User: The target is an OmpA-like domain-containing protein from Weeksellaceae: MPPLKDQWYNFDNVNFKMGSTNQLEAGSAEQVANLVAILKAYPDAKIKIGGYTDKTGDAAVNKEISQKRADFIKGELAKAGVGAQVVSAEGYGSEFAKVPAEASDEERAADRKMAVRFTK
The starting binder is a nanobody: QVQLVESGGGLVQAGGSLRLSCAASGFTVLLQKMAWYRQAPGKEREWVAAIMPITGSTKYADSVKGRFTISRDNAKNTVYLQMNSLKPEDTAVYYCYVRGFDRYWGQGTQVTVSA

Structure prediction before any mutation:
Amino acid sequence: MPPLKDQWYNFDNVNFKMGSTNQLEAGSAEQVANLVAILKAYPDAKIKIGGYTDKTGDAAVNKEISQKRADFIKGELAKAGVGAQVVSAEGYGSEFAKVPAEASDEERAADRKMAVRFTK
Amino acid sequence: QVQLVESGGGLVQAGGSLRLSCAASGFTVLLQKMAWYRQAPGKEREWVAAIMPITGSTKYADSVKGRFTISRDNAKNTVYLQMNSLKPEDTAVYYCYVRGFDRYWGQGTQVTVSA
């Protein structure tokens, strides 16, 4: 069985509605359900949840919004019975954004994500 | 590091079949949403098919439903695209795709369908 440690899971196309920290766009619930399925299949696995924004907007606001979104995902995992497998939930705001703020929205979308890393 | 290597493209007559392979390394295919995209000359890259982590449920673009099948072999860490009843409109470079922390694309494999 391949080791999980240091592998990433990304909620590709998981988006919160504009300005929301607790409302997902259509289709995003499936990505959360996929993560739940992974964690149930690997009950010894542990994860860190990260929230990431693009470079637009205020850095402190982006950090706060991303933190609330990470906390929301952690809450959804707890409701599904896998909360004990979450080591941390952190919002990084635009700290790791690579695409310039003046680039197109399509290009900046690469930086907007919710992602988890397996730590065990 | 994540790598995706496509193979299996070629020239085939309309109505024929091809099977594309995407050999993956640096991550576990079973645990990821894996997808195929394609890009015809002068057109934007378009999504073709996806297979979901763990469950293996599949989704297809309307233009390929009933003709293409995405699958995976977890022991080989490889994703496949079986393409049947090929049409000239399927001519494109086909790309394997995964998103971990970053987005990753393979180099692509050319599929050419002659009339």
How does it sit?

Model: Structures and outcomes here are computed, not measured: every effect on binding reflects a prediction model's rating of the interface. Numbering is sequential along each chain, not an antibody scheme.

The binder's CDR1 meets the target's N-terminal stretch, CDR2 rests on the helix carrying target Asn34 and Ile38, and CDR3 lies against target Trp8, Asn10, Asp12 and Lys113. This design is the first template, the best so far, on which mutations are made.

User: What do L31S and P53L do together?

Model: They are predicted to diminish binding sharply. Binder Leu31 in CDR1 packs against target Leu4, Ile38 and Tyr42, and Pro53 in CDR2 against target Asn34 and Ile38. The variant has no reliable pose. Small, polar serine probably suits that greasy patch poorly, but either mutation could be responsible.

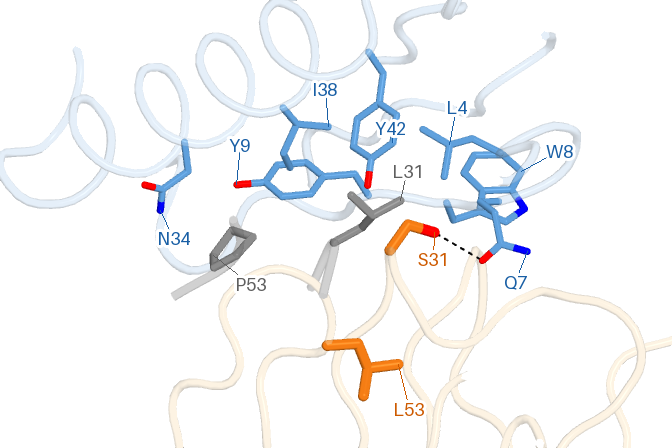
L31S and P53L near target Leu4, Asn34, Ile38 and Tyr42, with old side chains gray, new ones orange and target residues blue. Throughout, dashed lines are the polar contacts of just the one model drawn; the text goes by what most predictions agree on, which may be fewer bonds.

User: And R99N in CDR3?

Model: It is expected to reduce affinity. Binder Arg99 forms a salt bridge with target Asp12 and a hydrogen bond to the Ala110 backbone, despite the like charge of target Lys113 nearby. Asparagine leaves the placement uncertain, perhaps because it is short and neutral yet still needs polar partners.

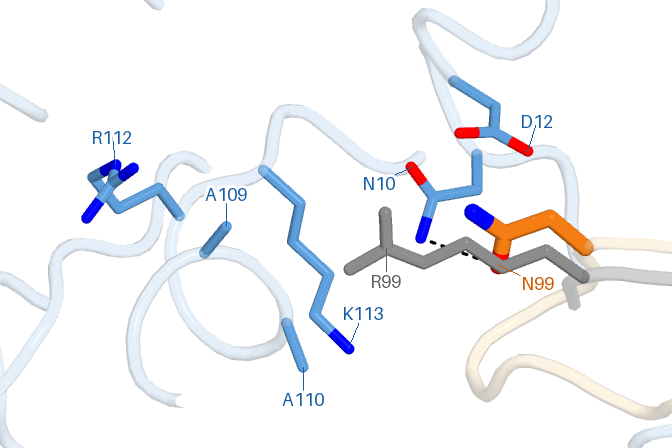
R99N beside target Asp12, Ala110 and Lys113.

User: What about G100L with R103D, both in CDR3?

Model: Predicted binding is essentially unchanged, so the template stays. Binder Leu100 keeps glycine's backbone hydrogen bond to target Asn10, while Asp103 loses arginine's packing on target Ala110.

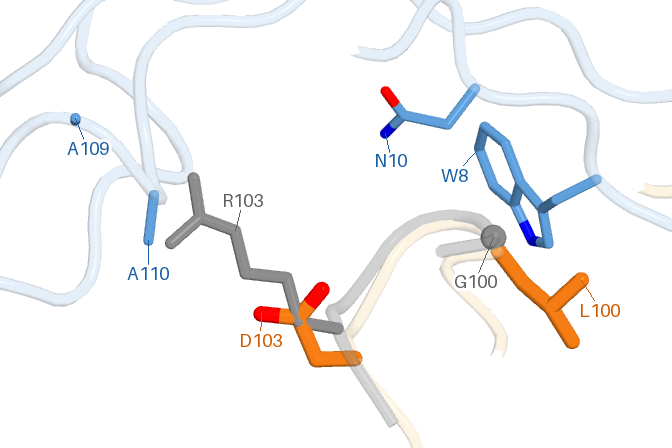
G100L and R103D near target Asn10 and Ala110.

User: And G100L alone?

Model: It is predicted to improve binding and joins the template. The bond to target Asn10 persists, binder Ile54 gains contact with target Ala41, and binder Arg99 stops pressing on target Lys113. Leucine adds no contact itself, so it may restrain the flexible loop. R103D apparently cancels this gain in the previous round.

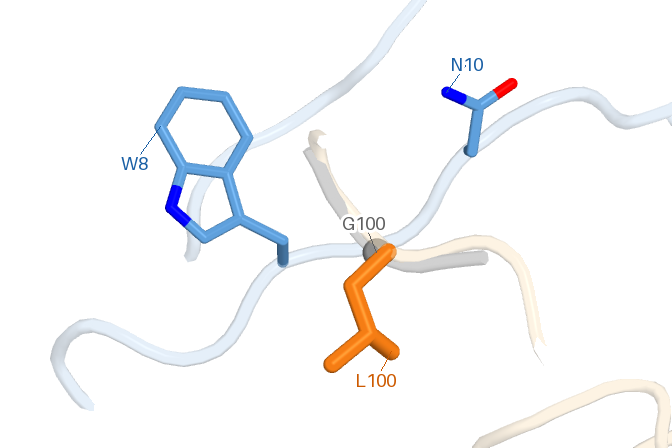
G100L beside target Trp8 and Asn10.

User: How does F101E fare?

Model: It is far inferior by the score. In CDR3, binder Phe101 packs against target Trp8, Tyr52 and Lys113, and its backbone hydrogen-bonds to that lysine. Glutamate yields no dependable pose, plausibly because burying a charge against aromatic rings is costly.

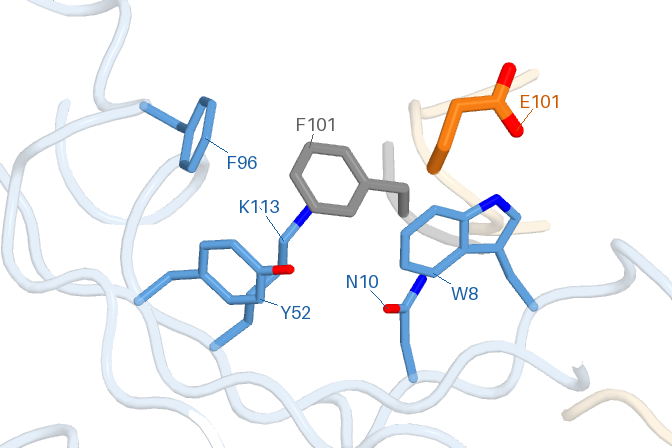
F101E among target Trp8, Tyr52 and Lys113.

User: What happens with Y97K in CDR3?

Model: It is predicted to impair binding severely. Binder Tyr97 only grazes target Asp12 in this template, and lysine could in principle pair with that acid, yet no convincing pose emerges. The contacts do not explain the loss.

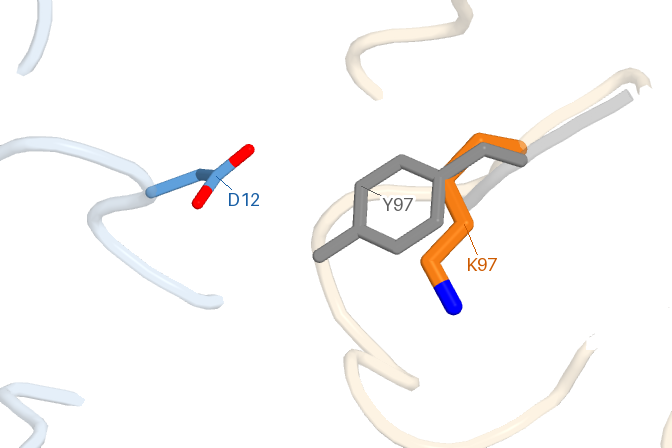
Y97K, laid onto the template's pose, near target Asp12.

User: And P53D with R99W?

Model: The pair is expected to reduce affinity. Binder Asp53 hydrogen-bonds to target Tyr9 and Asn34 but gives up proline's packing on Ile38. Binder Trp99 still touches target Asp12, without arginine's salt bridge or its bonds to the target backbone. Either trade could be the costly one.

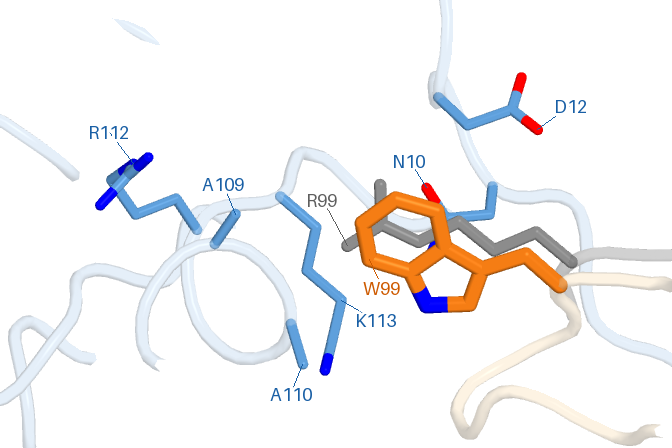
R99W beside target Asn10, Asp12, Ala110 and Lys113.

User: What does I54R do in CDR2?

Model: It is predicted to diminish binding. Binder Ile54 covers target Ala37, Ile38, Ala41 and Tyr42, whereas arginine holds only Ala37 and Ile38. Despite some new contacts elsewhere, this nonpolar helix face seems to prefer an uncharged partner.

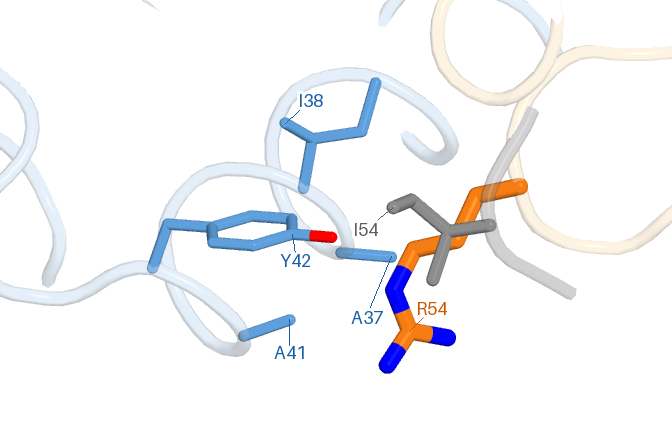
I54R against target Ala37, Ile38, Ala41 and Tyr42.

User: How about L30M with R103G?

Model: By the score, this variant is inferior. In CDR1, binder residue 30 skims target Tyr42 as leucine or methionine. Binder Gly103 drops the contact with target Ala110, and Phe101 loses its packing on target Lys113. Removing the arginine may loosen CDR3, though the effects are not separated.

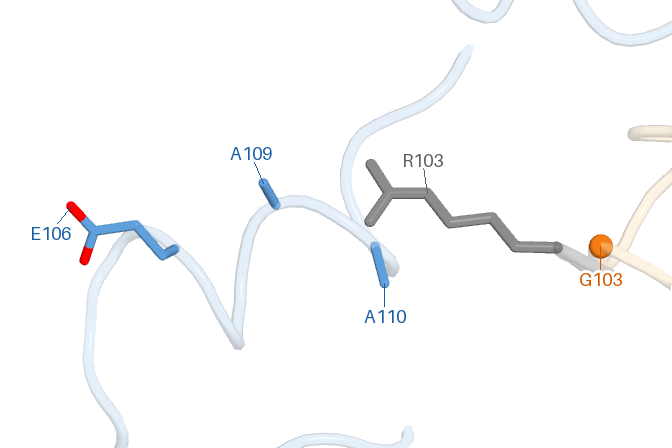
R103G near target Ala109 and Ala110.

User: And L31I with R99P?

Model: They are predicted to boost binding greatly, and both enter the template. Binder Leu31 touches target Leu4 and Tyr42 in the outgoing template; isoleucine adds Ile38 and Phe118, suggesting a fuller hydrophobic fit. Binder Pro99 still packs on target Asn10 and Asp12, shedding arginine's polar bonds and its like-charge encounter with Lys113. Binder Tyr97 and Arg103 now bond to target Asp12. Neither mutation can take sole credit.

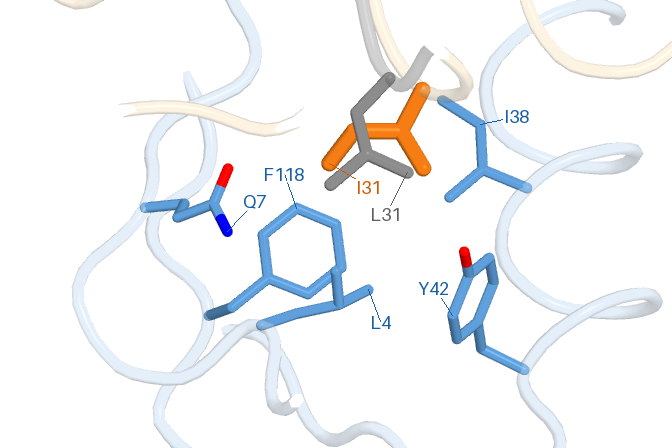
L31I among target Leu4, Ile38, Tyr42 and Phe118.

User: What of F27L with L30P in CDR1?

Model: Affinity is expected to fall steeply, and no pose is trustworthy. Binder Phe27 and Leu30 merely brush target Gln7 and Tyr42, respectively, so the damage may lie in the loop's shape.

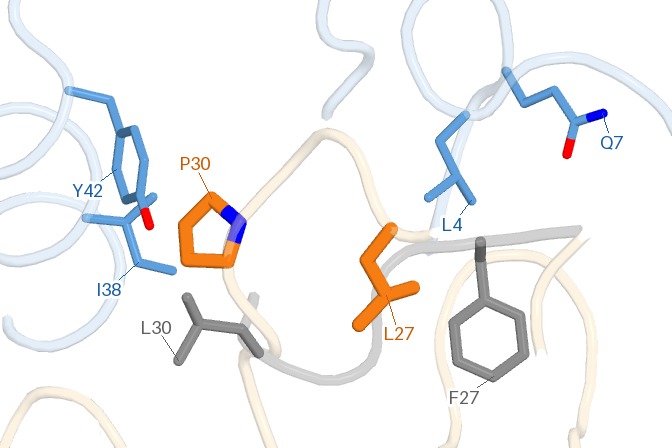
F27L and L30P near target Gln7 and Tyr42.

User: And K33S with P99R?

Model: This pair is expected to enhance affinity, and both are carried forward. Binder residue 33 in CDR1 stays peripheral. The restored Arg99 hydrogen-bonds to the backbone of target Ala109, Ala110 and Arg112, and binder Trp47 gains packing on target Phe16, although Tyr97 and Arg103 lose their bonds to target Asp12. Proline is evidently dispensable, which hints that Ile31 drives the earlier gain.

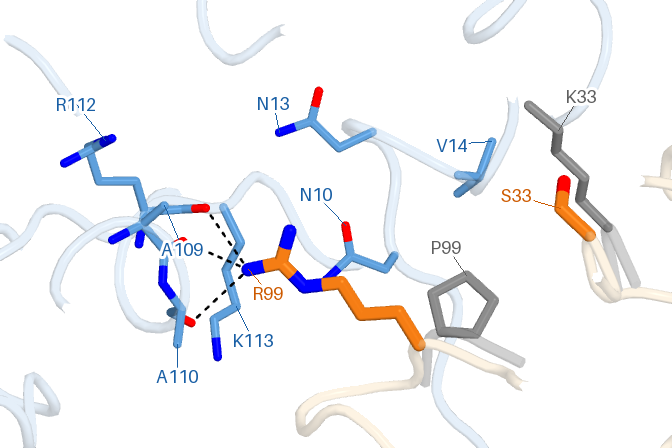
K33S and P99R near target Asn13, Ala109, Ala110 and Arg112.

User: What do T28S and F101M do?

Model: Together they are predicted to impair binding badly. In CDR1, binder Ser28 keeps threonine's backbone hydrogen bond to target Gln7 but loses the side-chain one. Binder Met101 retains phenylalanine's partners, though a flexible chain may fit them less snugly than a ring.

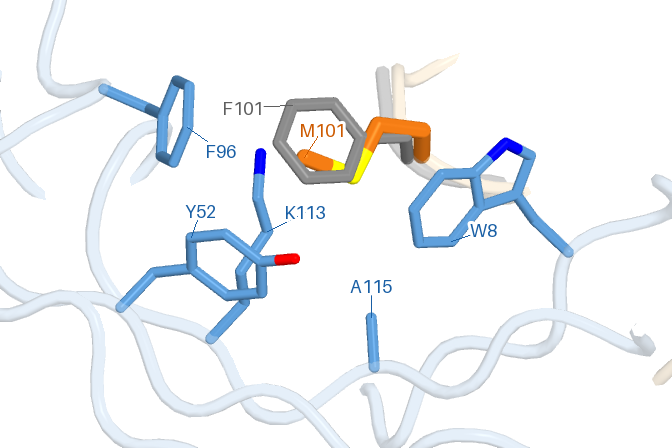
F101M among target Trp8, Tyr52 and Lys113.

User: And D102E in CDR3?

Model: Expected affinity hardly moves, so Asp102 stays in the binder. Either acid forms a salt bridge with target Lys98, suggesting that length matters little.

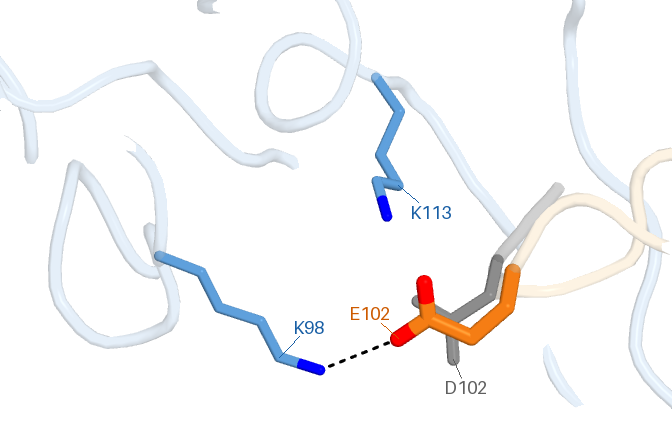
D102E near target Lys98 and Lys113.

User: How does Q32F fare in CDR1?

Model: It is predicted to diminish binding drastically, leaving no credible pose. Binder Gln32 hydrogen-bonds to the backbone of target Trp8. Phenylalanine's side chain cannot do that and may also crowd the strand.

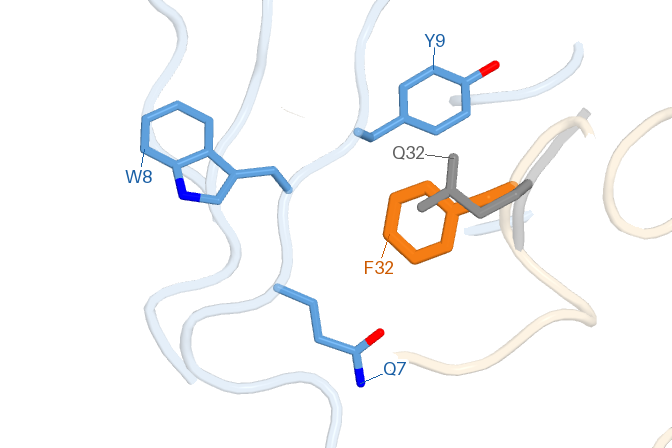
Q32F beside target Gln7, Trp8 and Tyr9.

User: What about T28S with K59R?

Model: They are inferior by the score. Binder Ser28 keeps threonine's bonding to target Gln7 this time, and Arg59 in CDR2 preserves lysine's salt bridge with target Glu30. Binder Trp47 loses its packing on target Phe16, but the contacts otherwise explain little.

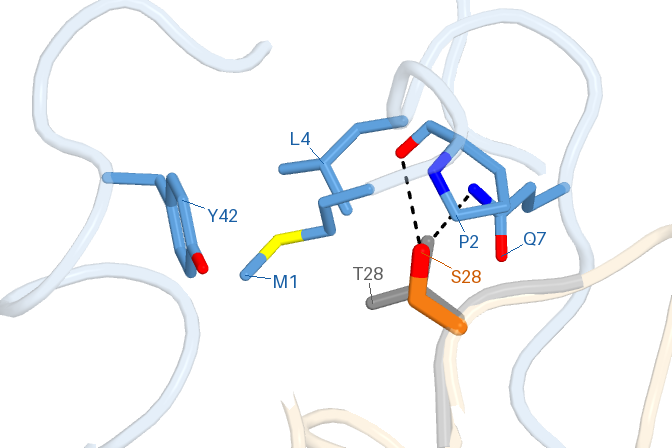
T28S near target Pro2 and Gln7.

User: Which design is best overall?

Model: The template carrying L31I, K33S and G100L, which has a confident modelled interface and is far superior to the start by the score: QVQLVESGGGLVQAGGSLRLSCAASGFTVLIQSMAWYRQAPGKEREWVAAIMPITGSTKYADSVKGRFTISRDNAKNTVYLQMNSLKPEDTAVYYCYVRLFDRYWGQGTQVTVSA

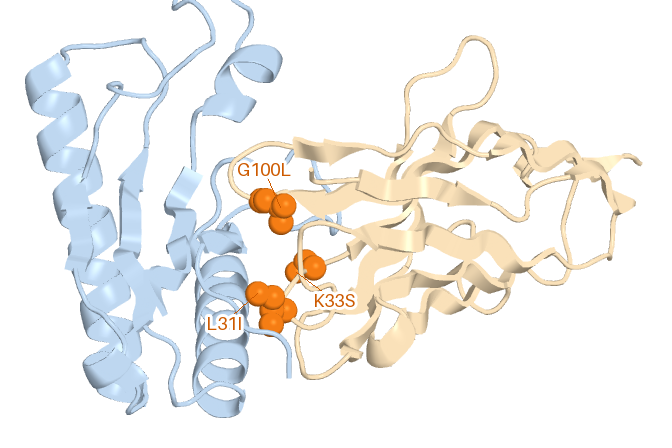
The whole final complex, target pale blue and binder pale orange, with side chains that differ from the start as orange spheres.

User: What does this target want from a binder?

Model: The predictions favor hydrophobic side chains on two target patches: binder Ile31 and Ile54 over the surface around target Ile38, and binder Phe101 against target Trp8, Tyr52 and Lys113. They also favor hydrogen bonds along the target strand from Gln7 to Asn10, supplied by binder Thr28, Gln32 and the backbone of Leu100.

Binder Arg99 suits the target backbone around Ala110, though proline is tolerated alongside Ile31. Binder Lys59 and either acid at 102 pair with target Glu30 and Lys98.

The predictions argue against charge at binder positions 54 and 101, lysine at 97, asparagine at 99 and phenylalanine at 32. Less certainly, since the evidence comes from paired mutations, they favor leaving binder Phe27, Leu30, Pro53 and Arg103 alone.